Editing a nanobody against a bacterial ACT domain-containing protein

The target, a bacterial ACT domain-containing protein: MAFRIRRVEYFYATVQDQPGEGYKLLSLLADLGINLLAFTAIPVGPLRTQLTLFPEDSGKMESEVKKSGLVLDGPHRALLVQGDDELGALATVHERLYEANVNVYASSAVTDGRGNYGYILYVRPEEYERAATALEV

The starting nanobody, numbered sequentially along its chain: EVKLVESGGGLVQPGGSLRLSCAASGSTERFQVMGWYRQTPGKQRDLVADIALSGSTSYGDSVKGRFTISRDNTKNTVYLQMNSLKPEDTAVYYCYGYLGPGRDYWGQGTQVTVSS

Structure prediction before any mutation:
């Protein structure tokens, strides 16, 4: 039973809350050969959706975005926990962050349905290095 | 500590104009969305206008063509120019700022009263 913790980066795109807006962006990224570790869409007020994009290769995303003229805000930093679907491992991660006085202000977890999960932890920029140190990454 | 402070509210006659300002402090990050909501007693806050970091704007149907939102990203400040004001525009206007998931911020509100 094991889990890994890694530093990851993400980018924001804020789009109108209309059919097809997320599809257009994802299609562009696919055409550019940019793979994502994670993707979320969260409403911001009644008329907008914020897309959060976690590229596998942040440098490639930055390079291709610059060439394409696509407007994204980032990079922003987060932490990714990967491993077996075990609640004890997630509790251990949160305990370490609590002991280091780090606030996780948002998080998301997803399983592939085959016993593997990914768990994204958002921390404030000024606490990021302390969080990474507490999690030994 | 992130803080949003509104100014520019007050009493105005129908057909008049007001300019609201909201300054954000306490963050080195840029707000992904800034905007204005309004609320009358007993009702939910309604979107008046918002503006994304890109400059993209959105407006509530009742204010389109009369209100203009703008932002100064170098000062983390958002403005609402309100023209052709109507009694229906009477409300408390709240500044809104969004830095990311779980990081929504609201001002304390400024009263706008449109009365003949």
């Amino acid at each position: 039973m094991a889990f890994r913790i890694r530093r990851v980066e993400y980018f924001y795109a804020t789009v109108q809350d209309q059919p097809g807006e997320g599809y257009k962006l994802l299609s562009l990224l696919a055409d550019l050969g940019i793979n994502l570790l994670a993707f979320t869409a969260i409403p911001v007020g009644p008329l907008r959706t914020q897309l959060t994009l976690f590229p596998e290769d942040s440098g490639k995303m930055e390079s291709e975005v610059k060439k394409s003229g696509l407007v994204l805000d980032g990079p922003h930093r987060a932490l990714l926990v990967q491993g077996d679907d075990e609640l004890g491992a997630l509790a251990t991660v949160h305990e370490r962050l609590y002991e280091a006085n780090v606030n996780v202000y948002a998080s998301s977890a997803v399983t592939d349905g085959r016993g593997n999960y990914g768990y994204i932890l958002y921390v404030r920029p000024e606490e990021y290095e302390r969080a990474a140190t507490a999690l030994e990454v | 500590e992130v803080k949003l402070v509104e100014s520019g509210g007050g009493l105005v006659q129908p057909g008049g104009s007001l300019r609201l300002s909201c300054a954000a402090s306490g963050s080195t990050e840029r707000f992904q969305v800034m905007g204005w909501y309004r609320q009358t007693p007993g009702k939910q806050r309604d979107l008046v206008a918002d503006i994304a970091l890109s400059g993209s704007t959105s407006y509530g149907d009742s204010v389109k063509g009369r209100f203009t939102i703008s932002r100064d990203n170098t000062k983390n400040t958002v403005y609402l120019q309100m023209n052709s004001l109507k009694p229906e525009d009477t409300a408390v206007y709240y500044c809104y700022g969004y830095l990311g998931p779980g990081r929504d911020y609201w001002g304390q509100g400024t009263q706008v009263t449109v009365s003949s």

All structures and binding outcomes here were predicted by computer, not measured.

The first variant made the edit L99→V in the nanobody's CDR3, where the leucine only grazed target Y12. Predicted affinity increased, and this became the running best. The valine lightly touched target Y12 and Q50, while binder A52 now rested against target T14. With so little direct contact, the smaller, branched side chain may have helped by adjusting how the loops sat.

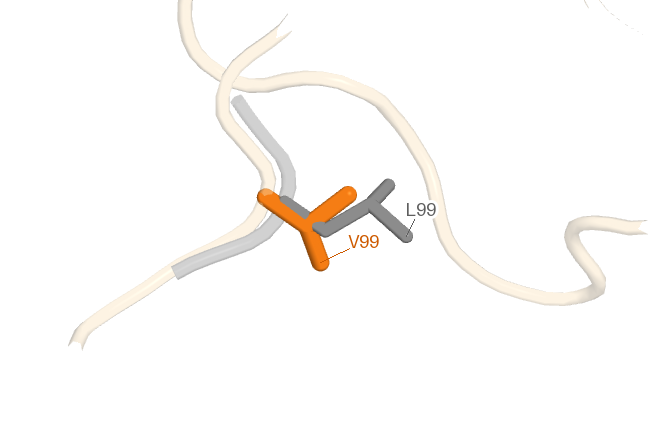
Close-up of L99→V, in a scheme where old side chains are gray, new ones orange and target residues blue, though none is near enough to appear here. Each close-up shows one of several predicted models, with close polar atoms joined by dashes; the text follows the consensus of the predictions, so the two can differ.

Next door, G100→H replaced a glycine that brushed target Y12 and Q50. Predicted affinity decreased sharply. The histidine lay against both and hydrogen-bonded to target Y12 and T52, but binder Y98 lost its hydrogen bond to target Q50, and binder Q32 and P101 lost packing. In this setting, the ring seemed to gain contacts at its neighbors' expense.

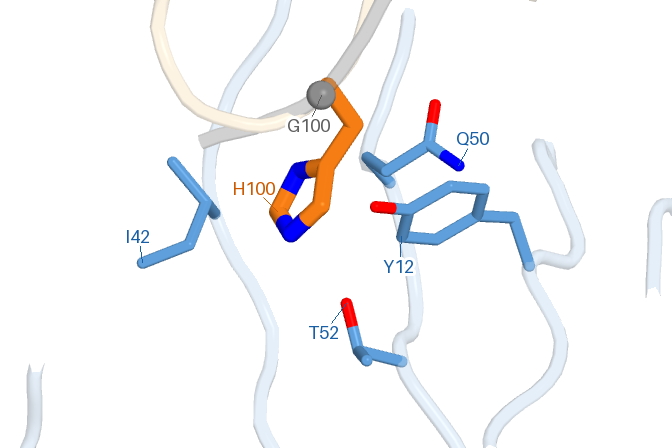
G100→H with target Y12, I42, Q50 and T52.

In CDR2, S56→F changed a serine that hydrogen-bonded to target Q16 and R48. This variant had lower predicted affinity than the running best. Phenylalanine leaned on Q16 and kept the backbone bond to R48, but the side-chain hydrogen bonds disappeared, as did binder A52's contact with target T14. Packing probably could not replace the hydroxyl.

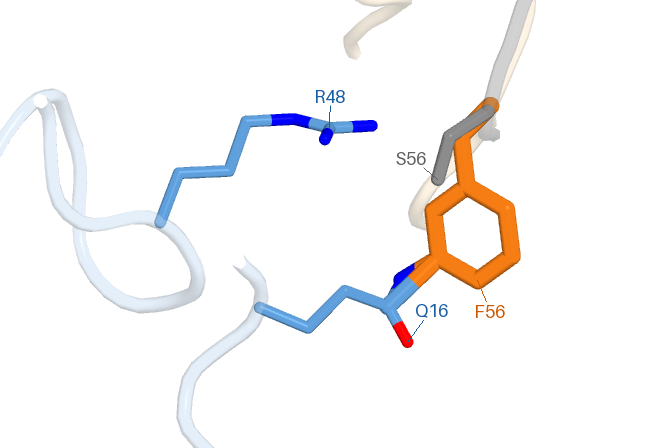
S56→F with target Q16 and R48.

S58→Y/G100→S altered a CDR2 serine that touched target L47 and hydrogen-bonded to target R48, along with the glycine near target Y12 and Q50. Predicted affinity was far lower. The complex could not be modelled reliably, so no contacts explained the result, and neither edit could be singled out.

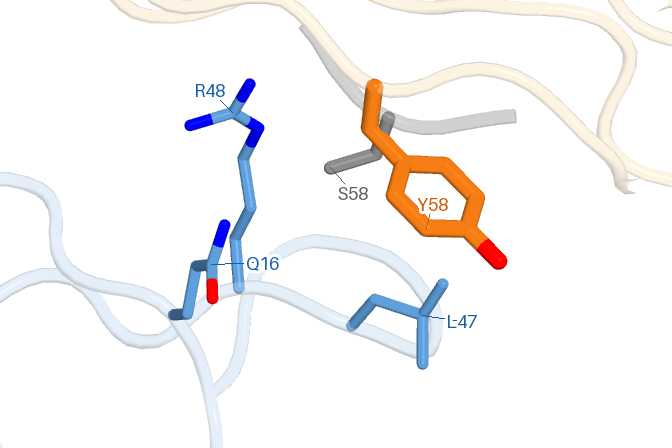
S58→Y with target Q16, L47 and R48.

S56→R put a long, positive side chain in place of the serine bonded to target Q16 and R48. Predicted affinity decreased. Like phenylalanine, arginine rested on Q16 and retained only the backbone bond to R48. Repulsion from R48 was possible, but the missing hydroxyl was the simpler explanation for both results.

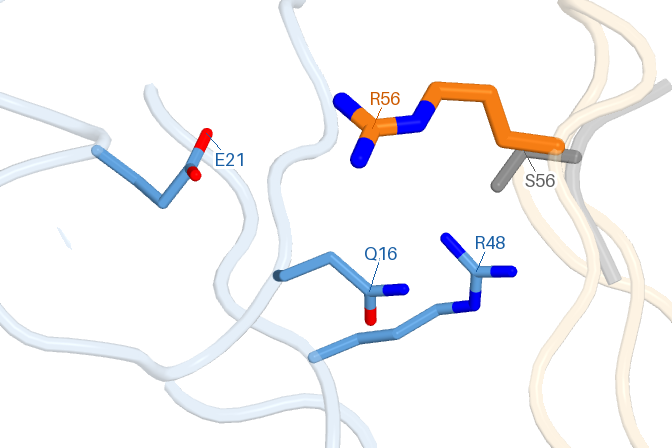
S56→R with target Q16, E21 and R48.

D50→Y/S56→E changed that serine together with a CDR2 aspartate that formed a salt bridge with target R48. A large decrease in predicted affinity followed, with no dependable placement of the nanobody. Disturbing two partners of R48 was a plausible cause, though their shares could not be separated.

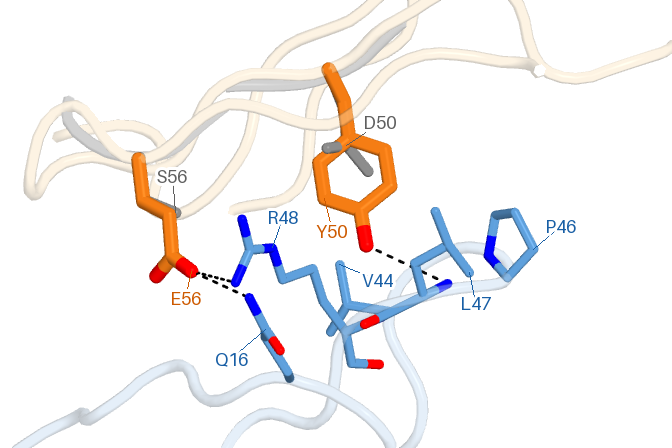
D50→Y/S56→E with target Q16, V44, P46, L47 and R48.

In CDR1, T28→S removed a methyl group from a threonine that skimmed target E126. Predicted affinity was essentially unchanged, and the edit was not kept. Serine made only glancing contact with target P125 and E126, suggesting that this position contributed little. Binder A52 also came away from target T14, at no evident cost.

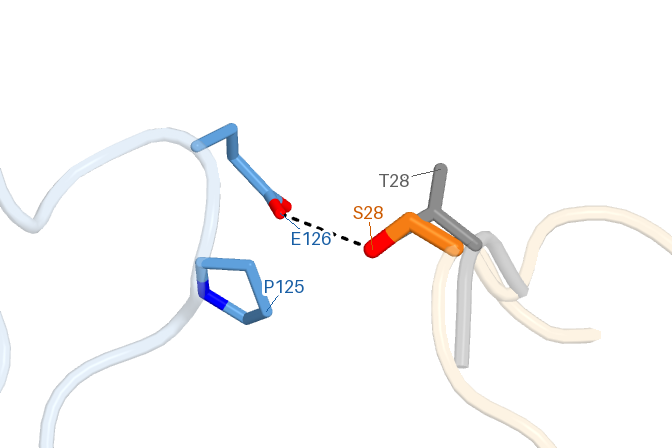
T28→S with target P125 and E126.

D50→E/Y59→F lengthened the acid paired with target R48 and took the hydroxyl off a CDR2 tyrosine that just reached target L47. Predicted affinity was much lower than for the running best. Both edits were chemically conservative, yet no trustworthy structure emerged to show what had changed.

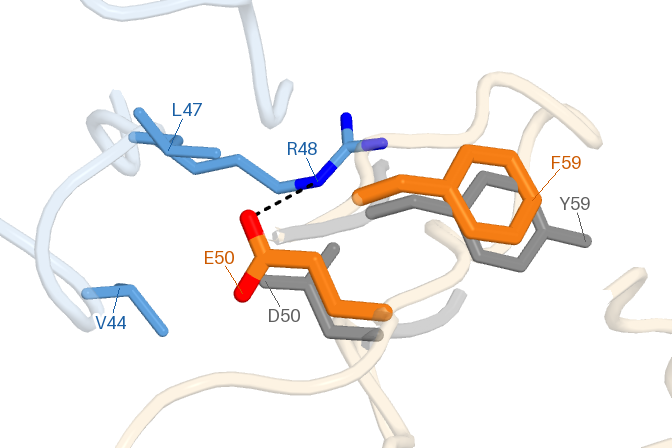
D50→E/Y59→F with target V44, L47 and R48.

V33→P replaced a CDR1 valine nestled against target V44 and R48. Predicted affinity decreased steeply. Proline kept both contacts, but binder E29 left target P125, and binder Q32 lost its packing on target Y12 and its hydrogen bond to target D73. Proline's constrained backbone probably shifted the loop, and new contacts elsewhere with target T14 and Q50 did not compensate.

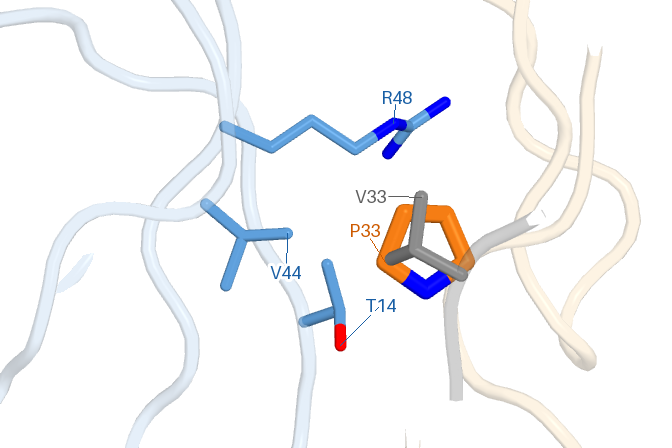
V33→P with target T14, V44 and R48.

D50→E then appeared alone, adding one methylene to the aspartate that bridged to target R48. Predicted affinity was far lower, and the binding geometry was left uncertain. This edit was therefore enough to cause a large loss without Y59→F. Since the charge was preserved, the site likely depended on aspartate's short reach.

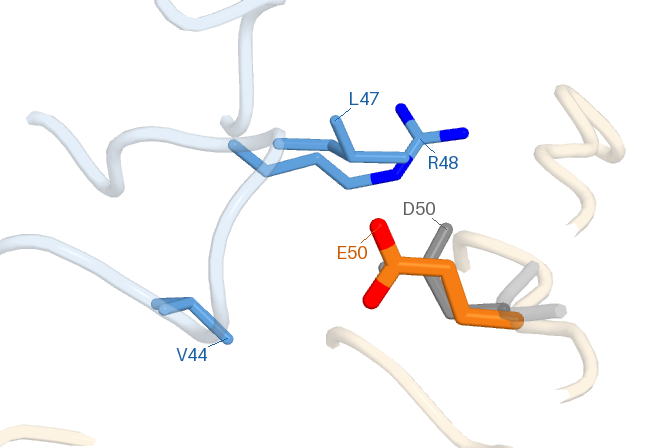
D50→E with target V44, L47 and R48.

In CDR3, P101→I exchanged a proline that sat against target Y12 and I42. Predicted affinity held about level, so proline stayed. Isoleucine kept I42 and traded Y12 for target T52 and Y122, apparently an even exchange of packing.

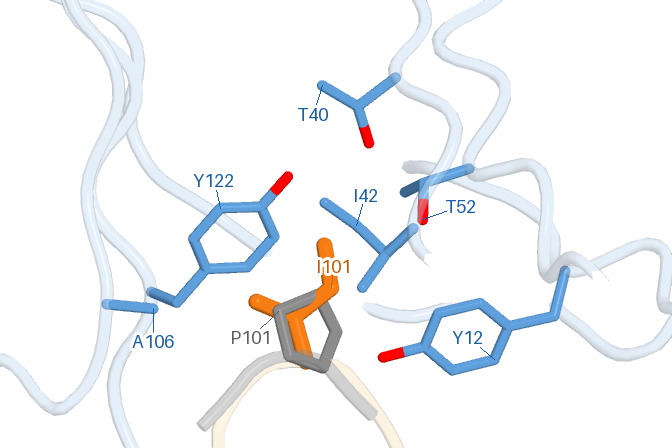
P101→I with target Y12, I42, T52 and Y122 among the surrounding residues.

Y98→R replaced a CDR3 tyrosine that lay along target V44 and Q50 and hydrogen-bonded to the latter. Predicted affinity was higher, and the edit joined L99→V in the running best. Arginine preserved those contacts and added a hydrogen bond to the backbone of target P43. Its long stem probably stood in for the ring while its tip reached a backbone carbonyl.

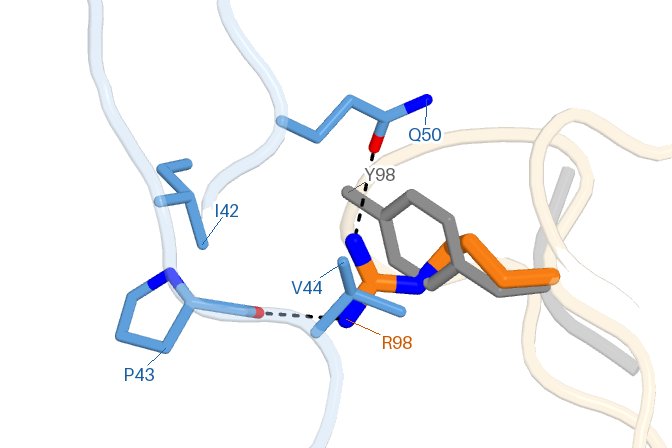
Y98→R with target I42, P43, V44 and Q50.

A52→T/G100→H enlarged both the CDR2 alanine resting on target T14 and the glycine beside target Y12 and Q50. Predicted affinity increased, and both edits were carried forward. Binder T52 touched target T14 and R48, while H100 settled among target Y10, Y12, Y105 and Y122 and hydrogen-bonded to Y12. Binder V33 gave up contact with target R48, and binder P101 with target Y12.

The same histidine had sharply lowered predicted affinity earlier, when it sat differently. Binder R98, T52 or both may have let it reach the tyrosine cluster, but no variant isolated the source of the gain.

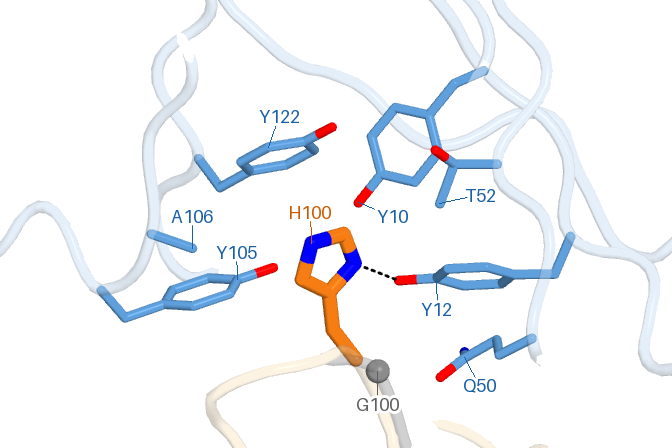
G100→H with target Y10, Y12, Y105 and Y122 among the surrounding residues.

Q32→N shortened a CDR1 glutamine that contacted target Y12, Q50 and D73 and hydrogen-bonded to D73. Against the new running best, predicted affinity decreased greatly. Asparagine stayed on Y12 but bonded to target T14 and Q50 instead, and binder R98 lost its packing on Q50. The shorter amide probably could not span the gap to D73.

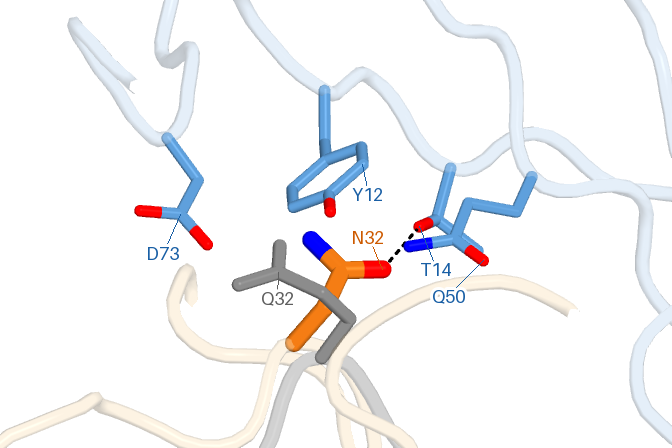
Q32→N with target Y12, T14, Q50 and D73.

Q32→N/L53→F combined that shortening with an edit to a CDR2 leucine that also pressed on target D73. Predicted affinity was again far lower. Asparagine missed D73, phenylalanine scarcely met it, and binder R98 and V99 lost their hydrogen bonds to target Q50. New contacts from binder Y37 and H100 apparently could not offset these losses, and the effect of L53→F itself remained unclear.

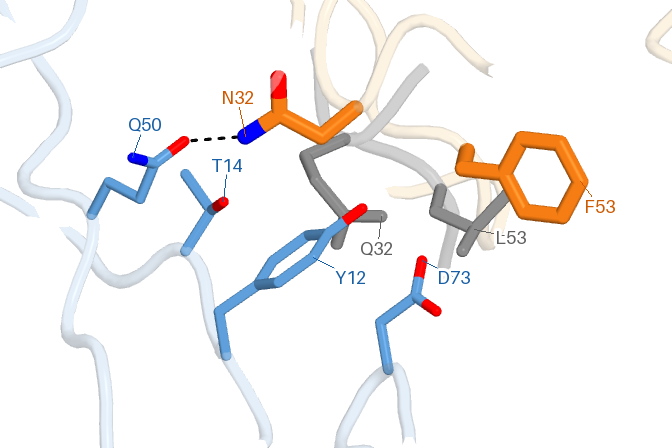
Q32→N/L53→F with target Y12, T14, Q50 and D73.

The best design overall carried A52→T/Y98→R/L99→V/G100→H, with a confidently modelled interface and far higher predicted affinity than the start.

Its sequence: EVKLVESGGGLVQPGGSLRLSCAASGSTERFQVMGWYRQTPGKQRDLVADITLSGSTSYGDSVKGRFTISRDNTKNTVYLQMNSLKPEDTAVYYCYGRVHPGRDYWGQGTQVTVSS

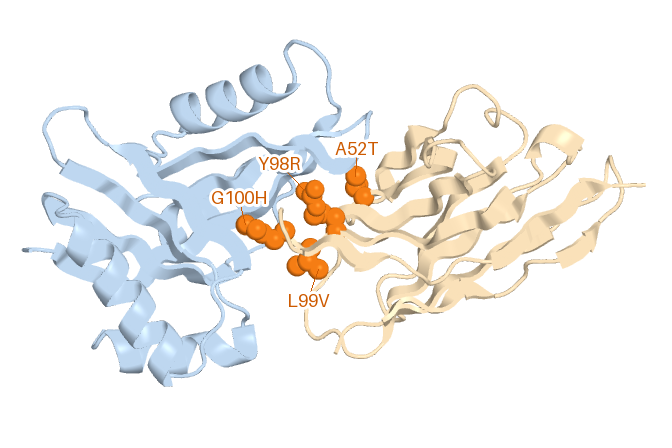
The final complex, with the target pale blue, the nanobody pale orange and side chains that differ from the start as orange spheres.

Against this target, the predictions favored short polar side chains around target R48: binder D50 for the salt bridge, with S56 and S58 supplying hydrogen bonds. At target D73 they favored the full length of binder Q32, accompanied by a salt bridge from binder R30, which was never varied. In CDR3 they preferred arginine at 98, reaching across target V44 and Q50 to the P43 backbone, and a compact valine at 99. Histidine at 100, facing the target's tyrosines, was favored only in the company of binder T52 and R98.

Binder positions 28 and 101 tolerated the edits tried. The predictions argued against lengthening binder D50, putting bulky side chains at 56, shortening Q32 or placing proline at 33. New contacts tended to raise predicted affinity only when the key polar links around them survived.